# Fitting an antibody to a basic, partly hydrophobic surface

How can a binder cover exposed aromatic rings while accommodating the lysines and arginines beside them? That is the problem at this largely helical site on a light-independent protochlorophyllide reductase subunit B-like C-terminal domain-containing protein from Pseudomonadota. Every structure and binding effect described here is computed, not measured.

Target sequence: MPEKQLETAGAEAGDTATLDAPTDAPTWTPDAEQELKKIPFFVRGKVKRNTERFAQARGDREITVETLYDAKAHYSA

Starting antibody Fv: VH: EVKLQESGPGLVAPSQSLSITCTVSGFSHIYYVANWVRQPPGKGLEWLGMISSDGDTAYNSALKSRLSISKDNSKSQVFLKMNSLQTDDTARYYCARSLDPLLDEYVMYWGQGTSVTVSS VL: DIELTQSPASLAVSLGQRATISCRASKSVDHDGVDFLFWYQQKPGQPPKLLIYLASNRASGVPDRFWGSGSGTDFTLNIHPVEEEDAATYYCQHLGPSSITFGAGTKLEIK

Backbone model:
Amino acid sequence: MPEKQLETAGAEAGDTATLDAPTDAPTWTPDAEQELKKIPFFVRGKVKRNTERFAQARGDREITVETLYDAKAHYSA
Amino acid sequence: EVKLQESGPGLVAPSQSLSITCTVSGFSHIYYVANWVRQPPGKGLEWLGMISSDGDTAYNSALKSRLSISKDNSKSQVFLKMNSLQTDDTARYYCARSLDPLLDEYVMYWGQGTSVTVSS
Amino acid sequence: DIELTQSPASLAVSLGQRATISCRASKSVDHDGVDFLFWYQQKPGQPPKLLIYLASNRASGVPDRFWGSGSGTDFTLNIHPVEEEDAATYYCQHLGPSSITFGAGTKLEIK
């Protein structure tokens, strides 16, 4: 009974590499994600992209609530 | 202080087109949604459409075939165009702009509105 | 499409009493755990003024005698104590992913 053992046992064994986030994309803290959800859909994408661009330019690995404020201040100047 | 000012034609003949300009002065945020809303005399508010800071638009589905919303960020202006006007398009037309929706700092500004009468 | 039903269409309230205005949505206005429901005040000859955002937050400069409550589909605007300057029409508004909907309005008179 060759097929009745764990058919999928080894199928996804090497799949951990596909779970890596891009190394140049900063991660959002839970608090910052919560703030993002309060932003209307039409502008939420722009806030996200601008904040990520700002954080990358500074070399930040994390986006915090403070990062959101800093990015807004930067682009509003 | 942020101010919005609508400028439009006042009187328009039936079947003609309407063009209204909303000019924003004072402080301007990069994260905005600009809305057009109208109000017929003695009646409630009717949303016409919106444009985001990225230029994405959405329209009232009942009016979509007659509407176009655009912007010129260099002049801080938002434009409404509406075709094939009829007498029931008579209303006060407002621009309204949400500013700074970040961190519970919602601020909504409305212009004074501009009156448009559609009459022969 | 979300429809907003306001009730009552009009009400008359004595100075110092409570006014309660209802807004019922045909579908939940919740989006990602946030209720995108807003209240406006409009006095004759003036544009609307934002009172309440995201169901329960007072806009800047709005007195604390105004407050919003509710979630999902059922929302209220409360005014207590009612003052003469509160005579106006009040609108609820939903901000959706691709549209805005206004309620038909509730006219508040001071008797």

H: and L: mark the antibody's heavy and light chains, each numbered sequentially, and unprefixed residues are the target's. Each variant is made from, and compared with, the best design so far.

## The Pro40 loop and the basic residues nearby

L:Leu95, in CDR-L3, rests against Pro40. True or false: the L:Leu95→Glu variant is predicted to outperform the starting design. True, and it becomes the best design so far. Glutamate keeps Pro40, contacts Phe41 and hydrogen-bonds to its backbone, while L:Phe36 also reaches Phe41. The gain probably reflects that backbone bond, which leucine's side chain cannot make.

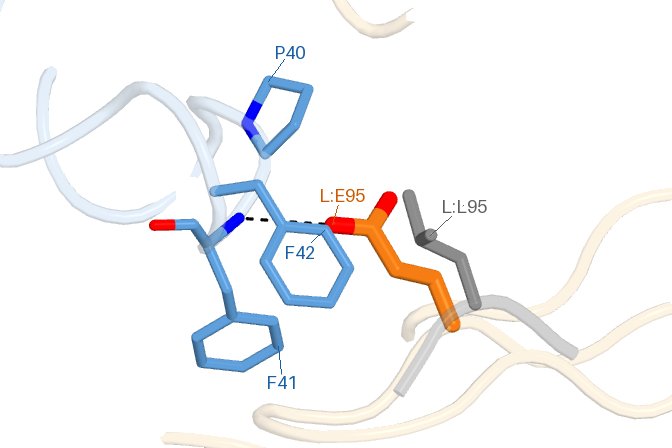
L:Leu95→Glu beside Pro40, Phe41 and Phe42, with the old side chain gray, the new one orange and target residues blue. These views use one predicted model apiece and draw its polar contacts as dashes; the text follows the consensus of the predictions, so the two can differ.

H:Asp54 in CDR-H2 forms salt bridges with Lys46 and Arg49, and H:Asp100 in CDR-H3 forms one with Lys72. Are H:Asp54→Glu and H:Asp100→Ser together a good idea or a bad one? Neither: predicted binding holds steady, and they are set aside. Glutamate pairs only with Lys46, serine grazes Ile39 and Pro40, and L:Ile100 gains Phe42. The lost salt bridges may be worth little, or their loss may be offset.

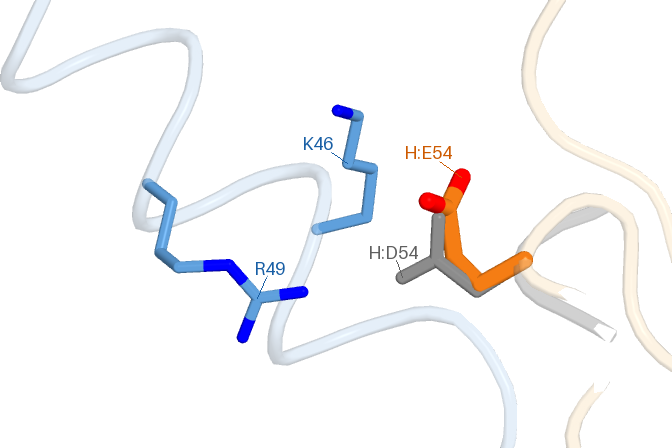
H:Asp54→Glu with Lys46 and Arg49.

H:Leu103 touches Tyr69, H:Tyr106 lies against Pro40 and hydrogen-bonds to the Lys38 backbone, and L:Gly96 skims Phe41 and Phe42. If we make H:Leu103→Tyr, H:Tyr106→Trp and L:Gly96→Glu, do we lose affinity? Yes, predicted affinity falls. The new residues keep much the same neighbours, but tryptophan lacks tyrosine's hydroxyl and the backbone bond disappears. That is a plausible cause, though the mutations are not separated.

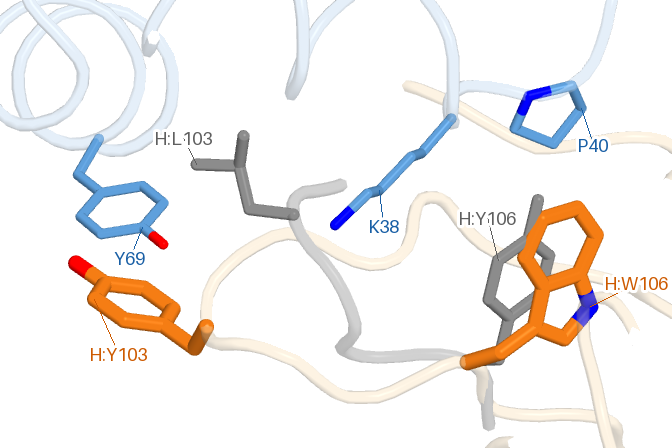
H:Leu103→Tyr and H:Tyr106→Trp with Lys38, Pro40 and Tyr69, the old binder laid onto the new pose.

## Heavy-chain loops along the helices

H:Leu102, in CDR-H3, contacts Ile39 and Lys72. Is H:Leu102→Pro worth making? Not for binding: no change is expected, and leucine stays. Proline only brushes Lys72, and H:Asp100 loses its salt bridge there. A stiffer loop might compensate, but the contacts do not explain the tie.

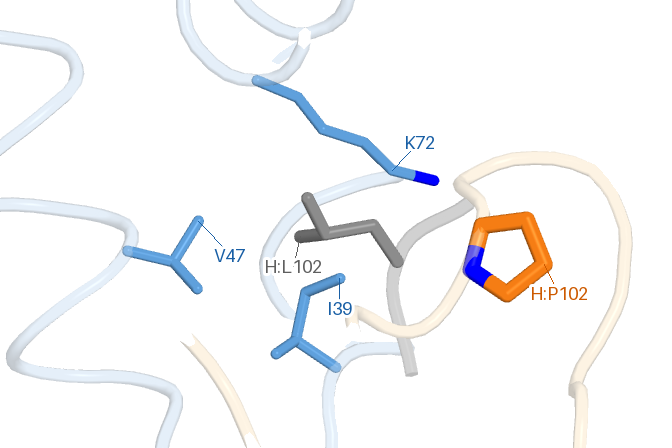
H:Leu102→Pro with Ile39, Val47 and Lys72.

H:Tyr31, in CDR-H1, lies against Lys46 and Val47 and hydrogen-bonds to Asn50, while L:Gly96 skims Phe41 and Phe42. Can a variant with H:Tyr31→Met and L:Gly96→Arg out-bind the best design so far? No, it is predicted to fall far short. The pose shifts, methionine finds no stable contact and arginine just grazes Phe41. Losing the ring and hydroxyl could be responsible, as could bringing a bulky cation toward a basic target.

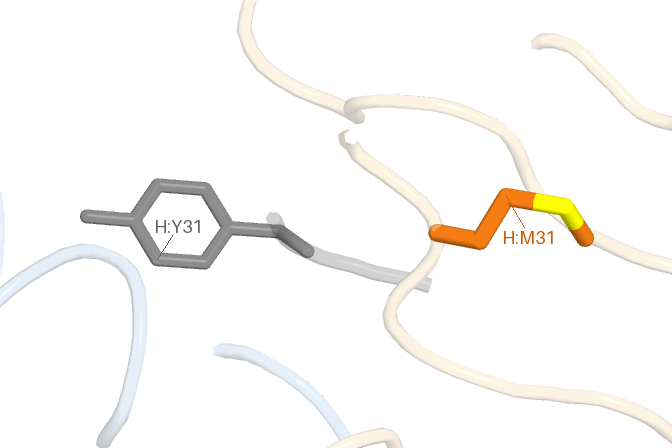
H:Tyr31→Met, with the old binder laid onto the new pose and no target residue near enough to draw.

H:Ser53 brushes Val43, H:Asp54 pairs with Lys46 and Arg49, and H:Ser98 has no lasting contact. Is complex formation favoured or disfavoured by H:Ser53→Asp, H:Asp54→Glu and H:Ser98→Leu? Favoured, by prediction, and all three are carried forward. H:Asp53 pairs with Lys46, H:Glu54 with Arg49, and H:Leu98 meets Pro40, although H:Ser52 leaves Phe42. Giving each cation its own acid and covering the proline both make chemical sense, but neither is isolated.

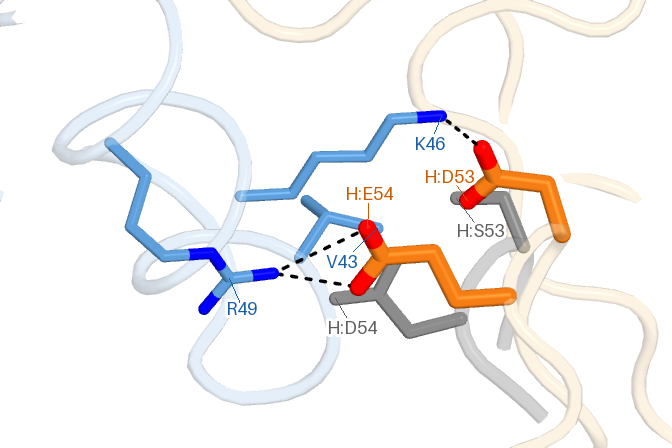
H:Ser53→Asp and H:Asp54→Glu with Val43, Lys46 and Arg49.

H:Ile30 contacts Lys46 and Tyr75, H:Leu103 now only skims Tyr69, and L:Pro97 touches Phe41. True or false: the variant with H:Ile30→Val, H:Leu103→Ile and L:Pro97→Ala would outperform the best design so far. False, it is predicted to underperform. Isoleucine reaches Glu35 and Tyr69 and alanine keeps Phe41, but valine hardly meets Lys46 or Tyr75. H:Asp53 also loses packing with Lys46, and H:Leu102 with Val47. Thinner coverage of this helix may contribute.

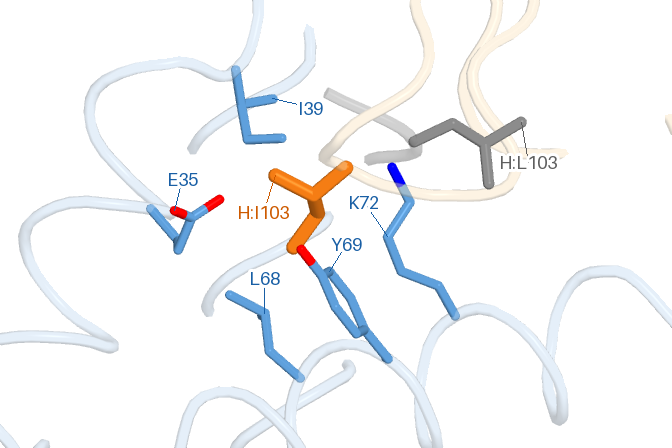
H:Leu103→Ile with Glu35, Ile39, Leu68, Tyr69 and Lys72.

## Around Lys38 and Phe41

H:Asp53 pairs with Lys46, H:Pro101 sits against Pro40, and L:Phe36 in CDR-L1 spans Lys38 and Phe41. Are H:Asp53→Glu, H:Pro101→Asn and L:Phe36→Leu a good idea or a bad one? A bad one: predicted binding drops sharply. Glutamate keeps the salt bridge but not the packing, asparagine trades Pro40 for Lys38 and a bond to its backbone, and leucine retains only Phe41. Lost nonpolar contact and a looser CDR-H3 may outweigh the new bond.

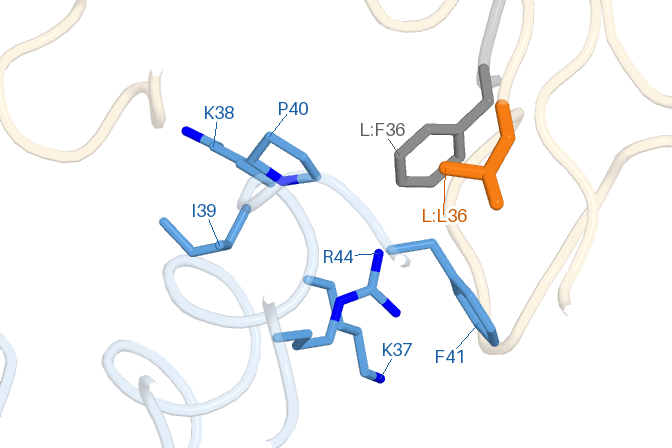
L:Phe36→Leu with Lys37, Lys38, Ile39, Pro40, Phe41 and Arg44.

L:Leu54, in CDR-L2, rests against Lys38. If we make L:Leu54→Gln, do we lose affinity? Yes, modelled affinity falls. Glutamine hydrogen-bonds to the Lys38 backbone, but H:Tyr106 loses its own bond there, L:Phe36 leaves Lys38 and H:Leu102 leaves Val47. Lysine has a long hydrocarbon stem, which leucine probably suits better than an amide that competes for the backbone.

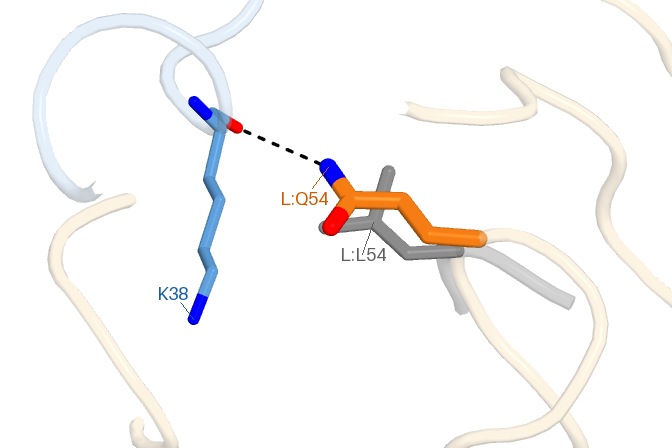
L:Leu54→Gln with Lys38.

H:Leu102 contacts Ile39, Val47 and Lys72, and L:Phe36 touches Lys38 and Phe41. Are H:Leu102→Thr and L:Phe36→Tyr worth making? Probably not, as binding is predicted to fall. Threonine only grazes Glu35 and Lys72. Tyrosine keeps Phe41 and hydrogen-bonds to Arg44 and the Lys37 backbone, yet gives up Lys38, and the H:Tyr106 backbone bond goes too. Further hydrogen bonds appear elsewhere, but they seem not to repay the disturbance around Lys38.

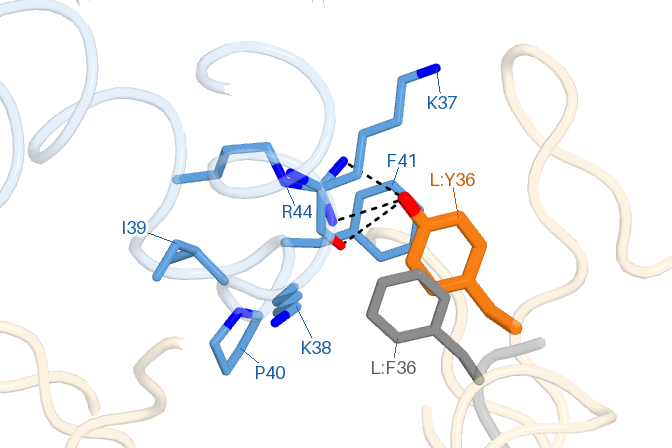
L:Phe36→Tyr with Lys37, Lys38, Ile39, Pro40, Phe41 and Arg44.

## CDR-H3 beside Tyr69 and Lys72

H:Leu103 makes only glancing contact with Tyr69. Can the H:Leu103→Tyr variant out-bind the best design so far? No, the prediction is a tie, and leucine stays. Tyrosine settles against Tyr69 and Lys72, while H:Tyr31 loses packing with Asn50 and H:Leu102 with Val47, so the changes may cancel. This suggests that the earlier loss involving this mutation came from H:Tyr106→Trp or L:Gly96→Glu, although the background differs.

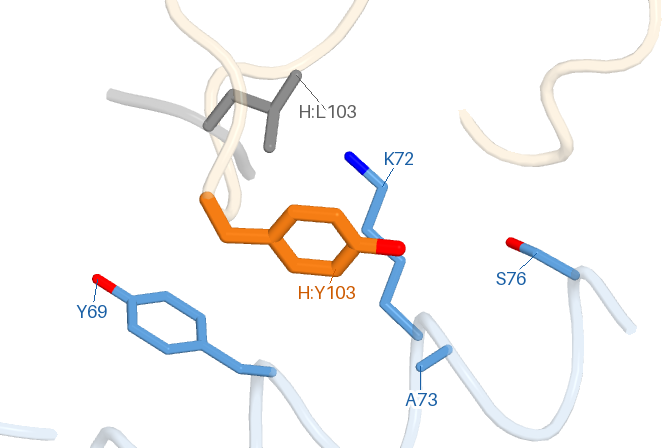
H:Leu103→Tyr with Tyr69, Lys72, Ala73 and Ser76.

H:Asp100 forms a salt bridge with Lys72, and H:Leu102 touches Ile39, Val47 and Lys72. Is complex formation favoured or disfavoured by H:Asp100→Ser with H:Leu102→Pro? It is predicted to be favoured, and both are carried forward. Serine contacts Pro40, proline lies against Lys72 and H:Tyr31 gains Val43, though some packing with Phe42, Lys46 and Asn50 is lost. Each mutation appeared earlier in a variant that tied. They may reshape the loop together, or depend on the mutations adopted since, perhaps nearby H:Leu98.

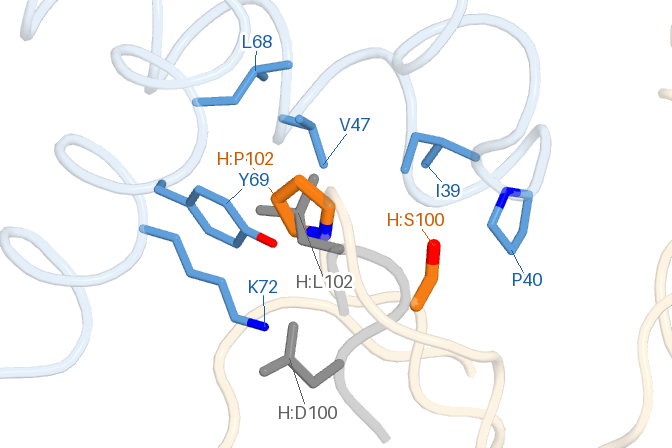
H:Asp100→Ser and H:Leu102→Pro with Ile39, Pro40, Val47, Leu68, Tyr69 and Lys72.

## The rim of the interface

H:His29, in CDR-H1, has no persistent target contact. True or false: the H:His29→Asp variant would outperform the best design so far. False, the two are predicted to tie, and histidine stays. Aspartate finds no partner either, while H:Tyr31 regains packing with Asn50 and H:Leu103 loses Leu68. An unpaired acid here apparently adds little.

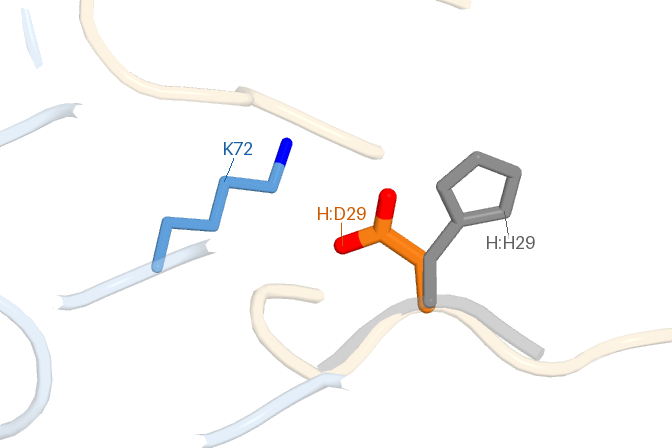
H:His29→Asp with Lys72.

H:Asp104 brushes Tyr69, and L:His31 lies against Phe41. Are H:Asp104→His and L:His31→Asp a good idea or a bad one? A bad one: computed binding drops. Histidine contacts Tyr69, and aspartate keeps Phe41 and adds a salt bridge to Arg44. Several heavy-chain residues gain contacts too, although H:Tyr31 loses Val43. The contacts do not account for the decline.

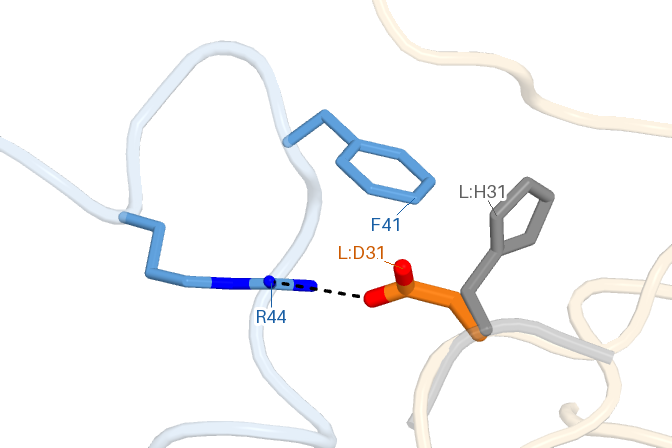
L:His31→Asp with Phe41 and Arg44.

L:Gly96, in CDR-L3, just skims Phe41. If we make L:Gly96→Ser, do we lose affinity? No, predicted affinity is kept, but with no gain glycine stays. Serine makes the same faint contact, so a small side chain seems tolerated. Glutamate and arginine here appeared only alongside other mutations, leaving their own effects uncertain.

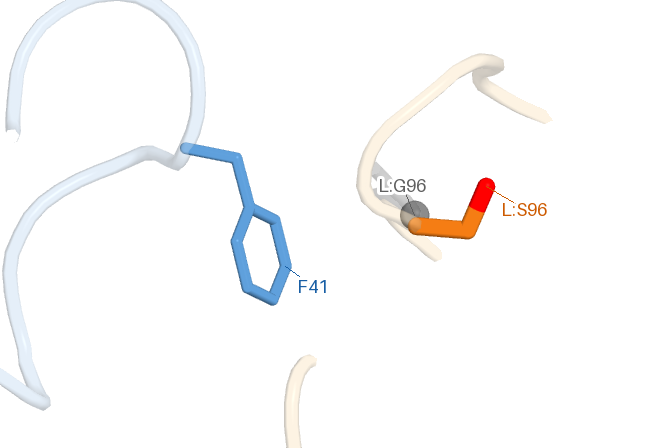
L:Gly96→Ser with Phe41.

## What the site asks of a binder

The best design overall carries L:Leu95→Glu, H:Ser53→Asp, H:Asp54→Glu, H:Ser98→Leu, H:Asp100→Ser and H:Leu102→Pro. It is predicted to bind far better than the start, with moderate confidence in the modelled interface.

Its sequence: VH: EVKLQESGPGLVAPSQSLSITCTVSGFSHIYYVANWVRQPPGKGLEWLGMISDEGDTAYNSALKSRLSISKDNSKSQVFLKMNSLQTDDTARYYCARLLSPPLDEYVMYWGQGTSVTVSS VL: DIELTQSPASLAVSLGQRATISCRASKSVDHDGVDFLFWYQQKPGQPPKLLIYLASNRASGVPDRFWGSGSGTDFTLNIHPVEEEDAATYYCQHEGPSSITFGAGTKLEIK

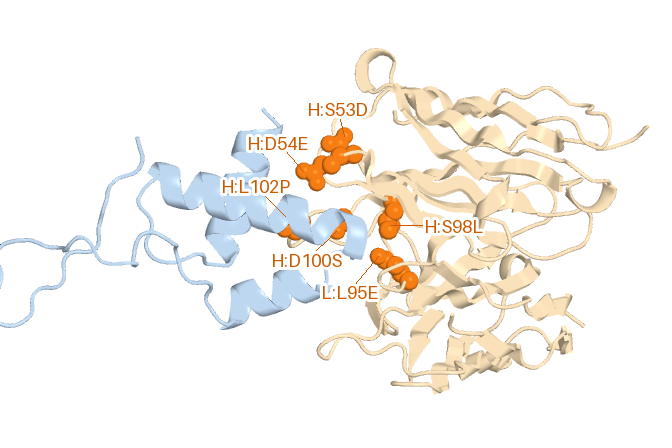
The whole final complex, with the target pale blue, the binder pale orange and side chains that differ from the start as orange spheres.

The predictions favour a close fit around Pro40 and Phe41. Glutamate at L:95, which bonds to the Phe41 backbone, is the only gain traced to a single mutation. H:Leu98 and H:Ser100 also cover Pro40, while H:Met50 and H:Ala58 meet Phe42. At Lys38, the favoured arrangement has nonpolar L:Leu54 and L:Phe36 against the residue and H:Tyr106 bonded to its backbone.

Along the helices, the predictions favour acids at H:53 and H:54 for Lys46 and Arg49, tyrosine at H:31 for Val43, Lys46, Val47 and Asn50, and isoleucine at H:30 for Tyr75. Lys72 can do without a salt bridge when prolines at H:101 and H:102 lie against it, and H:103 accepts leucine or tyrosine beside Tyr69. Most of these preferences are inferred from combined mutations.

The predictions argue against disturbing the Lys38 contacts, giving up the rings at H:31, H:101 or L:36, and placing large charged residues at L:96. They also discourage adding hydrogen bonds or salt bridges at the expense of existing packing.